Nanobody Recognition of a DUF968 Domain-Containing Protein

The starting design was a nanobody that met its target, a DUF968 domain-containing protein, with all three CDR loops and part of its framework. All structures and effects on binding were computed, not measured. Numbering runs sequentially along each chain and follows no antibody scheme.

Target: MNGRTPTKKERLYIQAVLTHVGCIACVIDGREIENPELWTELHHDPDYGSTDENCHFHSFGLCVPHHRGVAPGGVRVPSDIAVRHPPLSNCARFVERYGTDELLCAQTWELLPQSVKDEIGFDLSLGEVPGGAK

Starting design: QGQLVESGGGLVQPGGSLRLSCADAGDLFSGSILAWYRQAPGKERELVARIFESGNALYADFVKGRFTISRDNAKSTLYLQMNSLKPEDTAMYYCARLSIEDPGEFLKFYWGQGTRVTVSA

Co-folded model of the target and the binder:
Amino acid sequence: MNGRTPTKKERLYIQAVLTHVGCIACVIDGREIENPELWTELHHDPDYGSTDENCHFHSFGLCVPHHRGVAPGGVRVPSDIAVRHPPLSNCARFVERYGTDELLCAQTWELLPQSVKDEIGFDLSLGEVPGGAK
Amino acid sequence: QGQLVESGGGLVQPGGSLRLSCADAGDLFSGSILAWYRQAPGKERELVARIFESGNALYADFVKGRFTISRDNAKSTLYLQMNSLKPEDTAMYYCARLSIEDPGEFLKFYWGQGTRVTVSA
């Protein structure tokens, strides 16, 4: 992944994002996440530097079409798909439809299994921070 | 195998109210994340509201303040109280249960058949 090597707790978060929640945009759309051809990439909130402590907790999943506007071979995507990093435009349509990175990260945290949140020891969707400090 | 059955849809005047219900014969609501989605003619399906077992709820911007999602886990029933209805709320409304939380499995949607809401003068 980008930046600093994740801690054990950050790896638990990343694993749950990539294998349980999947693409948060697809979840918001109510689309099936089981399509193996729509693999999920991790998107980090750019407000957190790649070397910042706990930066990996400030991330969420986007499938390749929602993340980069690319249709992997044989995958059908809507022609009007809103893209976080569109190759020829800005992400205004994505933000209007799905919200900001901060809101998407919070929703991703809300969707984590409670057992994962318990093991990590905090829940970003509740405004909590690592280590219990505000 | 649970079956989600929505009810409470109908024809209502602008400004009116409806209460949608969704029952799960399989009694799988406990421990699940529940949601209402809607799909208007010619439009993509969109999230209306989501509620966790704790009772915490998230609403789409377009419905916040007018609709209230709630759940009764003992009765395996999900509700959507819809007030101040507008013509643009006309849609088929679907109940959804998101899978039992298992870190090794993707979230999965289980859908009801839908109930129609029509808001017209």

The binder's CDR3 lay along target H20, hydrogen bonding to it through the backbone of D102, E105 and L107. In that loop, P103 rested on target P113 and V116, F106 on target T19 and H20, L107 on target H20, V21 and L111, and F109 on target V27 and G30. Binder I33, R50, F52 and L58 faced the target helix bearing Q107, E110 and L111. From the framework, Y37 and W111 met the target around G30, and E44 formed a salt bridge with target R31. This design was the first template, meaning the best so far, from which each variant was made.

1. With F106L applied, contact with the target was predicted to weaken. The CDR3 phenyl ring had covered target T19 and H20, whereas the leucine variant could not be placed reliably. A branched aliphatic group perhaps fitted this partly polar patch poorly.

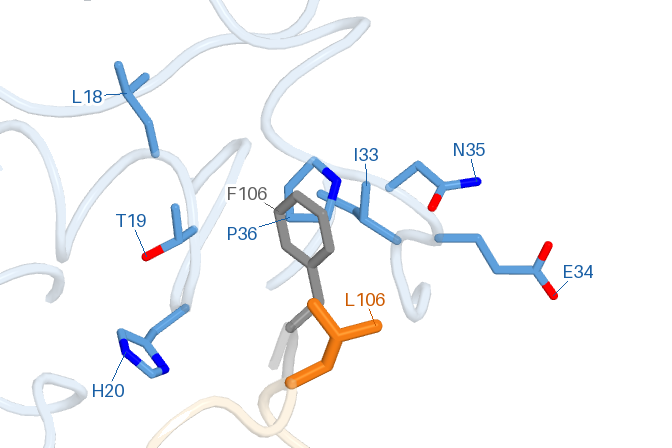
Binder F106L near target T19, H20 and P36, with the old side chain gray, the new one orange and target residues blue. In every panel, a dashed line is a polar contact in that particular model; the text goes by what most predictions agree on, which may be fewer bonds.

2. F109V ranked below the template in predicted binding. Phenylalanine had lain across target V27 and G30, and valine gave no dependable arrangement. Glycine leaves backbone exposed for a flat ring to cover, which a short, branched side chain probably could not do.

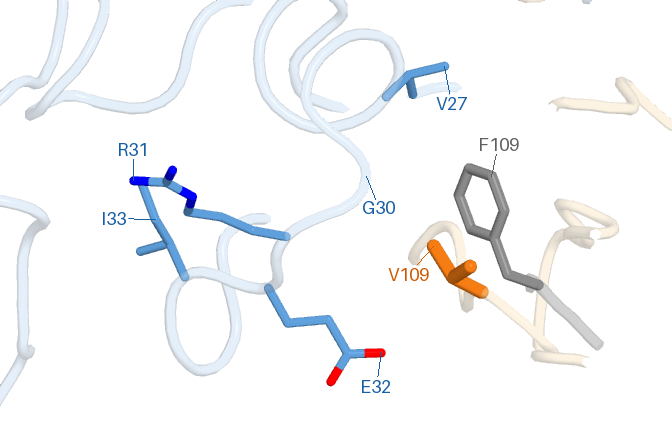
Binder F109V beside target V27, G30 and E32.

3. Taken alone, L107D was expected to bind less tightly than the template. Leucine had bridged target H20, V21 and L111 while its backbone bonded to that of H20. The variant's placement was uncertain, but burying a carboxylate among these largely nonpolar neighbors would plausibly be costly.

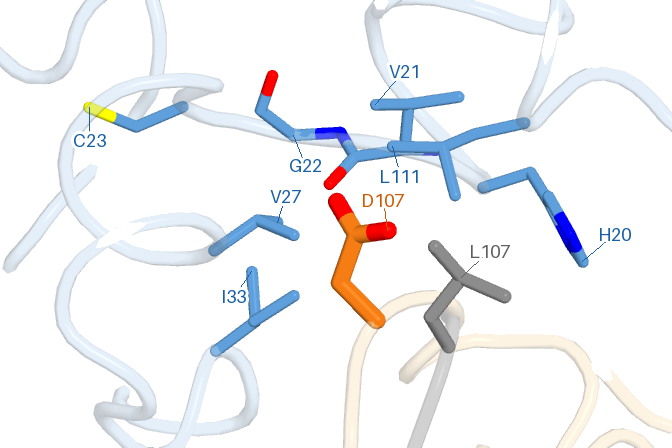
Binder L107D laid onto the template's pose, with target H20, V21 and L111.

4. Introducing F109N weakened the modelled association. The ring's contacts with target V27 and G30 gave way to an ill-defined complex. A small polar amide was presumably a poor replacement for a broad nonpolar face.

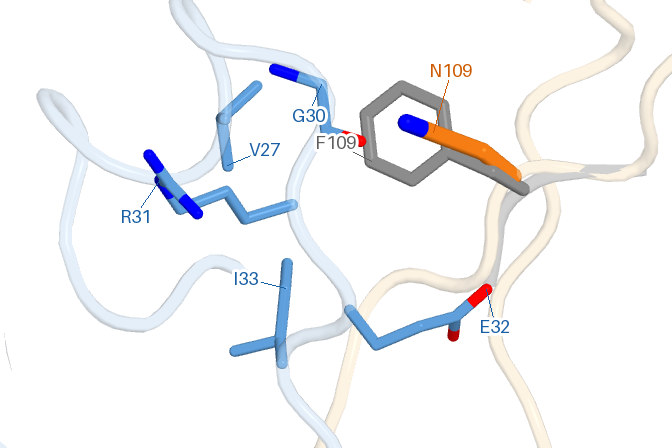
Binder F109N superimposed on the template's pose, with target V27 and G30.

5. Against the template, L107S was predicted to bind worse. No reliable binding mode emerged. Serine carries no charge, so losing leucine's nonpolar bulk between target V21 and L111 may have been damaging in itself.

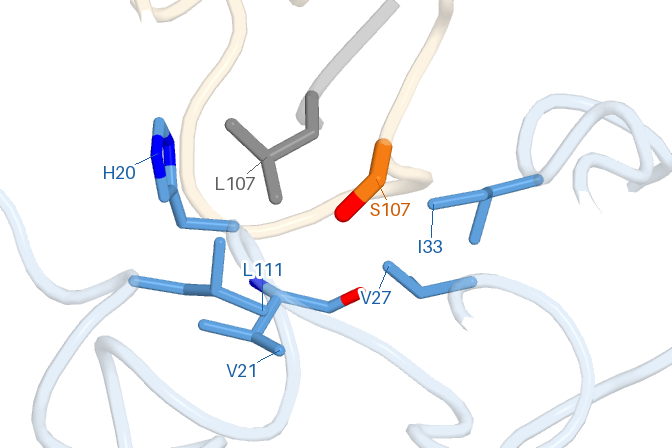
Binder L107S laid onto the template's pose, near target H20, V21 and L111.

6. On its own, P103W was expected to loosen binding. Proline had sat against target P113 and V116, while tryptophan left the docking unresolved. The indole may have been too bulky, or CDR3 may have missed proline's backbone restraint.

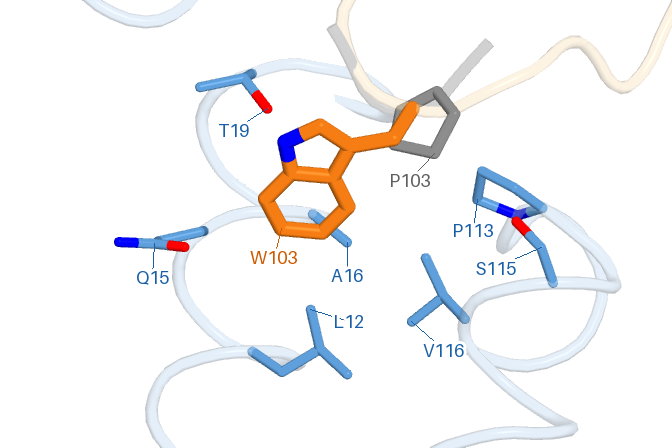
Binder P103W among target T19, P113 and V116.

7. When L107H was applied, computed binding weakened. The variant could not be positioned with confidence. Histidine offers bulk but is polar and flat, which suggested that the site between target H20, V21 and L111 preferred an aliphatic occupant.

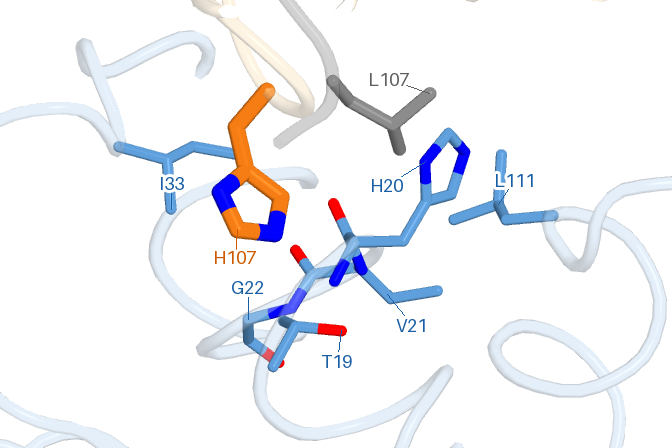
Binder L107H overlaid on the template's pose, with target H20, V21 and L111.

8. F106Q was about equivalent to the template in predicted binding and was not carried forward. Glutamine leaned on target P36 instead of T19 and H20. Binder P103 left target P113 and V116, and binder L107 left target L111. A ring was thus dispensable here, perhaps because a flexible polar chain could find another resting place.

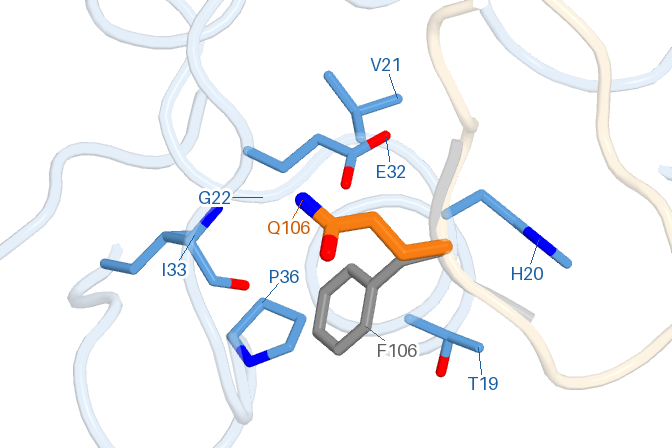
Binder F106Q with target T19, H20 and P36.

9. By itself, F109Y was expected to hold the target less tightly. Adding only a hydroxyl to the ring that had covered target V27 and G30 left the complex poorly defined. That group may have lacked room or a hydrogen-bonding partner.

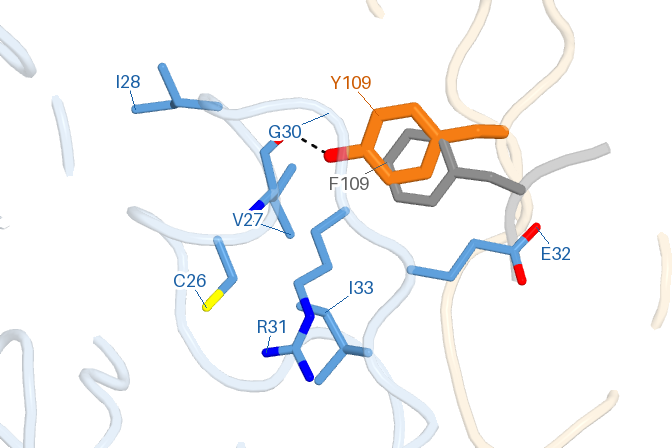
Binder F109Y beside target V27, G30 and R31.

10. With F109T in place, the predicted interaction weakened. No trustworthy pose replaced the ring's fit on target V27 and G30. Threonine is shaped like valine and probably shared its lack of reach.

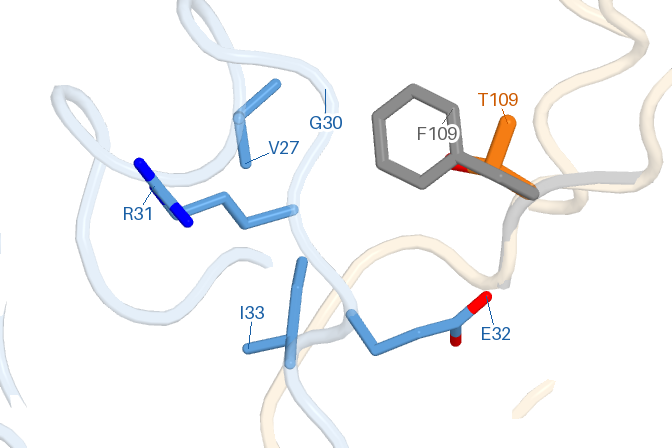
Binder F109T laid onto the template's pose, near target V27 and G30.

11. F109W fell below the template in computed binding. Its orientation on the target was uncertain. Since larger rings and smaller side chains had both fared worse, the surface at target V27 and G30 appeared to select phenylalanine's particular size and shape.

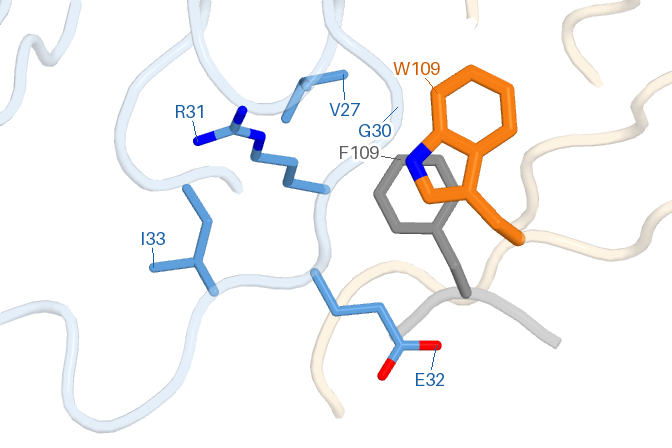
Binder F109W with target V27, G30 and E32.

12. Taken alone, I33S was predicted to bind far more tightly, and it became the template. In CDR1, isoleucine had pressed against target L111, which serine only grazed. Binder F52 gained contact with target Q107, although binder E44 lost its salt bridge to target R31 and binder P103 left target P113 and V116. Removing bulk may have let neighboring CDR2 settle better against the helix, outweighing those losses.

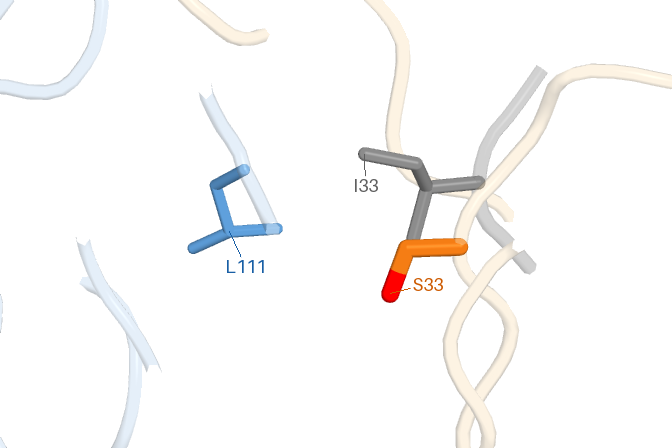
Binder I33S next to target L111.

13. When A57I was added, modelled binding strengthened, and I33S/A57I became the template. Neither alanine nor isoleucine at this CDR2 position touched the target consistently. Elsewhere, binder F106 gained contact with target T19, and framework L47 lost contact with target I28. These shifts did not clearly explain the gain, though a β-branched residue might have steadied the local backbone.

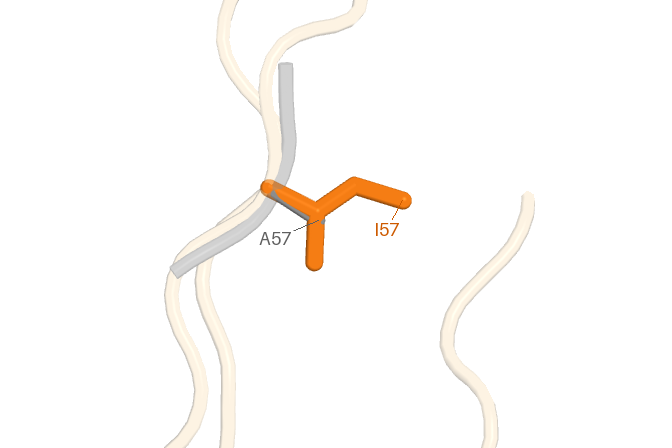
Binder A57I, with no target residue close enough to be drawn.

14. L34M roughly matched the template in predicted binding and was not retained. Neither side chain at this CDR1 position made lasting contact with the target, and a new contact between binder F106 and target V21 brought no evident benefit. The two similarly sized nonpolar residues seemed interchangeable.

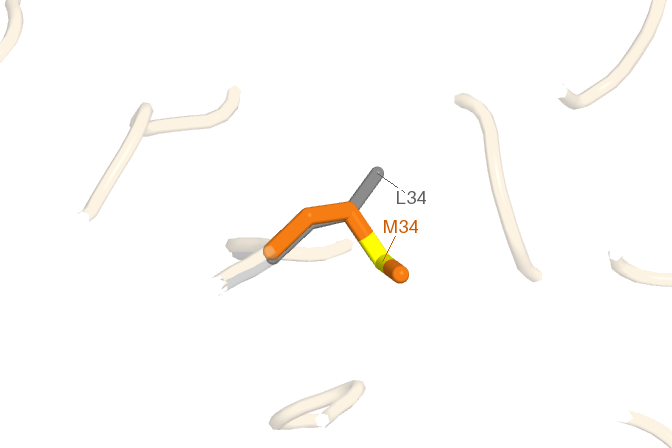
Binder L34M, with no target residue near enough to show.

15. As a single change to the template, F52L was expected to bind far less tightly. The CDR2 ring had spanned target Q107, E110 and L111, but leucine missed L111. Binder S54 and N56 lost their hydrogen bonds to target E110, binder Y37 lost contact with target D29, and binder D61 approached the like-charged target E96. New contacts of binder L47 and F106, with target I28 and E34 respectively, did not compensate. The ring probably helped to seat the whole binder.

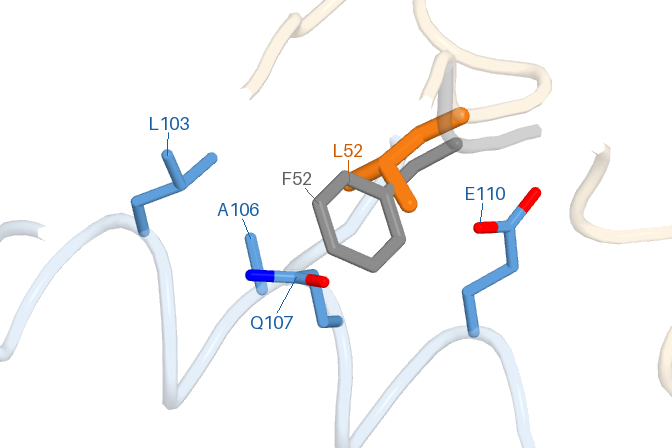
Binder F52L with the template laid onto the new pose, beside target A106, Q107 and E110.

16. Once I100P was applied, contact with the target was predicted to strengthen, and the substitution was kept. Isoleucine had rested on target L111, whereas proline merely brushed target H20, and binder L107 lost contact with target V21. The contacts did not account for the improvement. Proline may have stiffened CDR3 in a shape suited to binding.

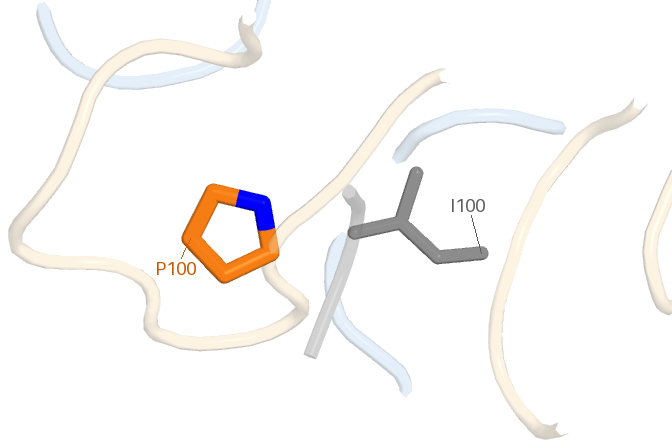
Binder I100P with the previous binder laid onto the new pose and no target residue close enough to draw.

The best design overall was I33S/A57I/I100P, which had a confidently modelled interface and ranked far above the start in predicted binding.

Final design: QGQLVESGGGLVQPGGSLRLSCADAGDLFSGSSLAWYRQAPGKERELVARIFESGNILYADFVKGRFTISRDNAKSTLYLQMNSLKPEDTAMYYCARLSPEDPGEFLKFYWGQGTRVTVSA

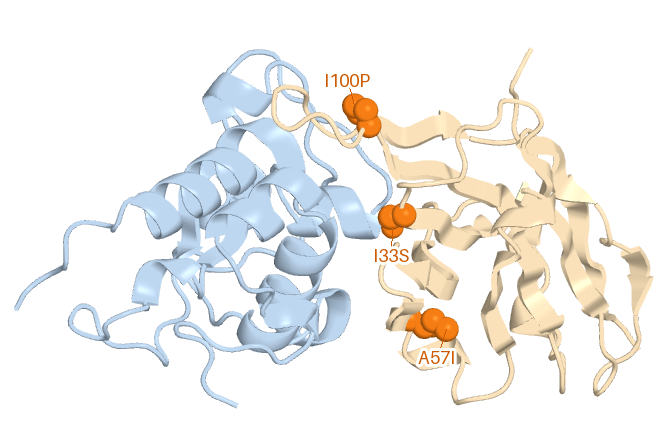
The whole final complex, with the target pale blue, the binder pale orange and the side chains changed by I33S/A57I/I100P as orange spheres.

The predictions favored a binder that engaged three parts of the target. At the helix bearing target Q107, E110 and L111, they favored the ring of binder F52, with binder S54 and N56 hydrogen bonding to E110. Around target H20, they favored CDR3 backbone hydrogen bonds and a nonpolar leucine at binder position 107, while position 106 accepted phenylalanine or glutamine but not leucine. At target V27 to G30, binder F109 outranked every replacement tried, and binder Y37 and R50 bonded to the target backbone, though neither was varied.

Around these anchors, the predictions preferred a small serine at binder position 33, isoleucine at 57 and proline at 100, all making little or no direct contact. They argued against leucine at binder position 52, tryptophan at 103, polar or charged residues at 107, and either smaller side chains or larger rings at 109.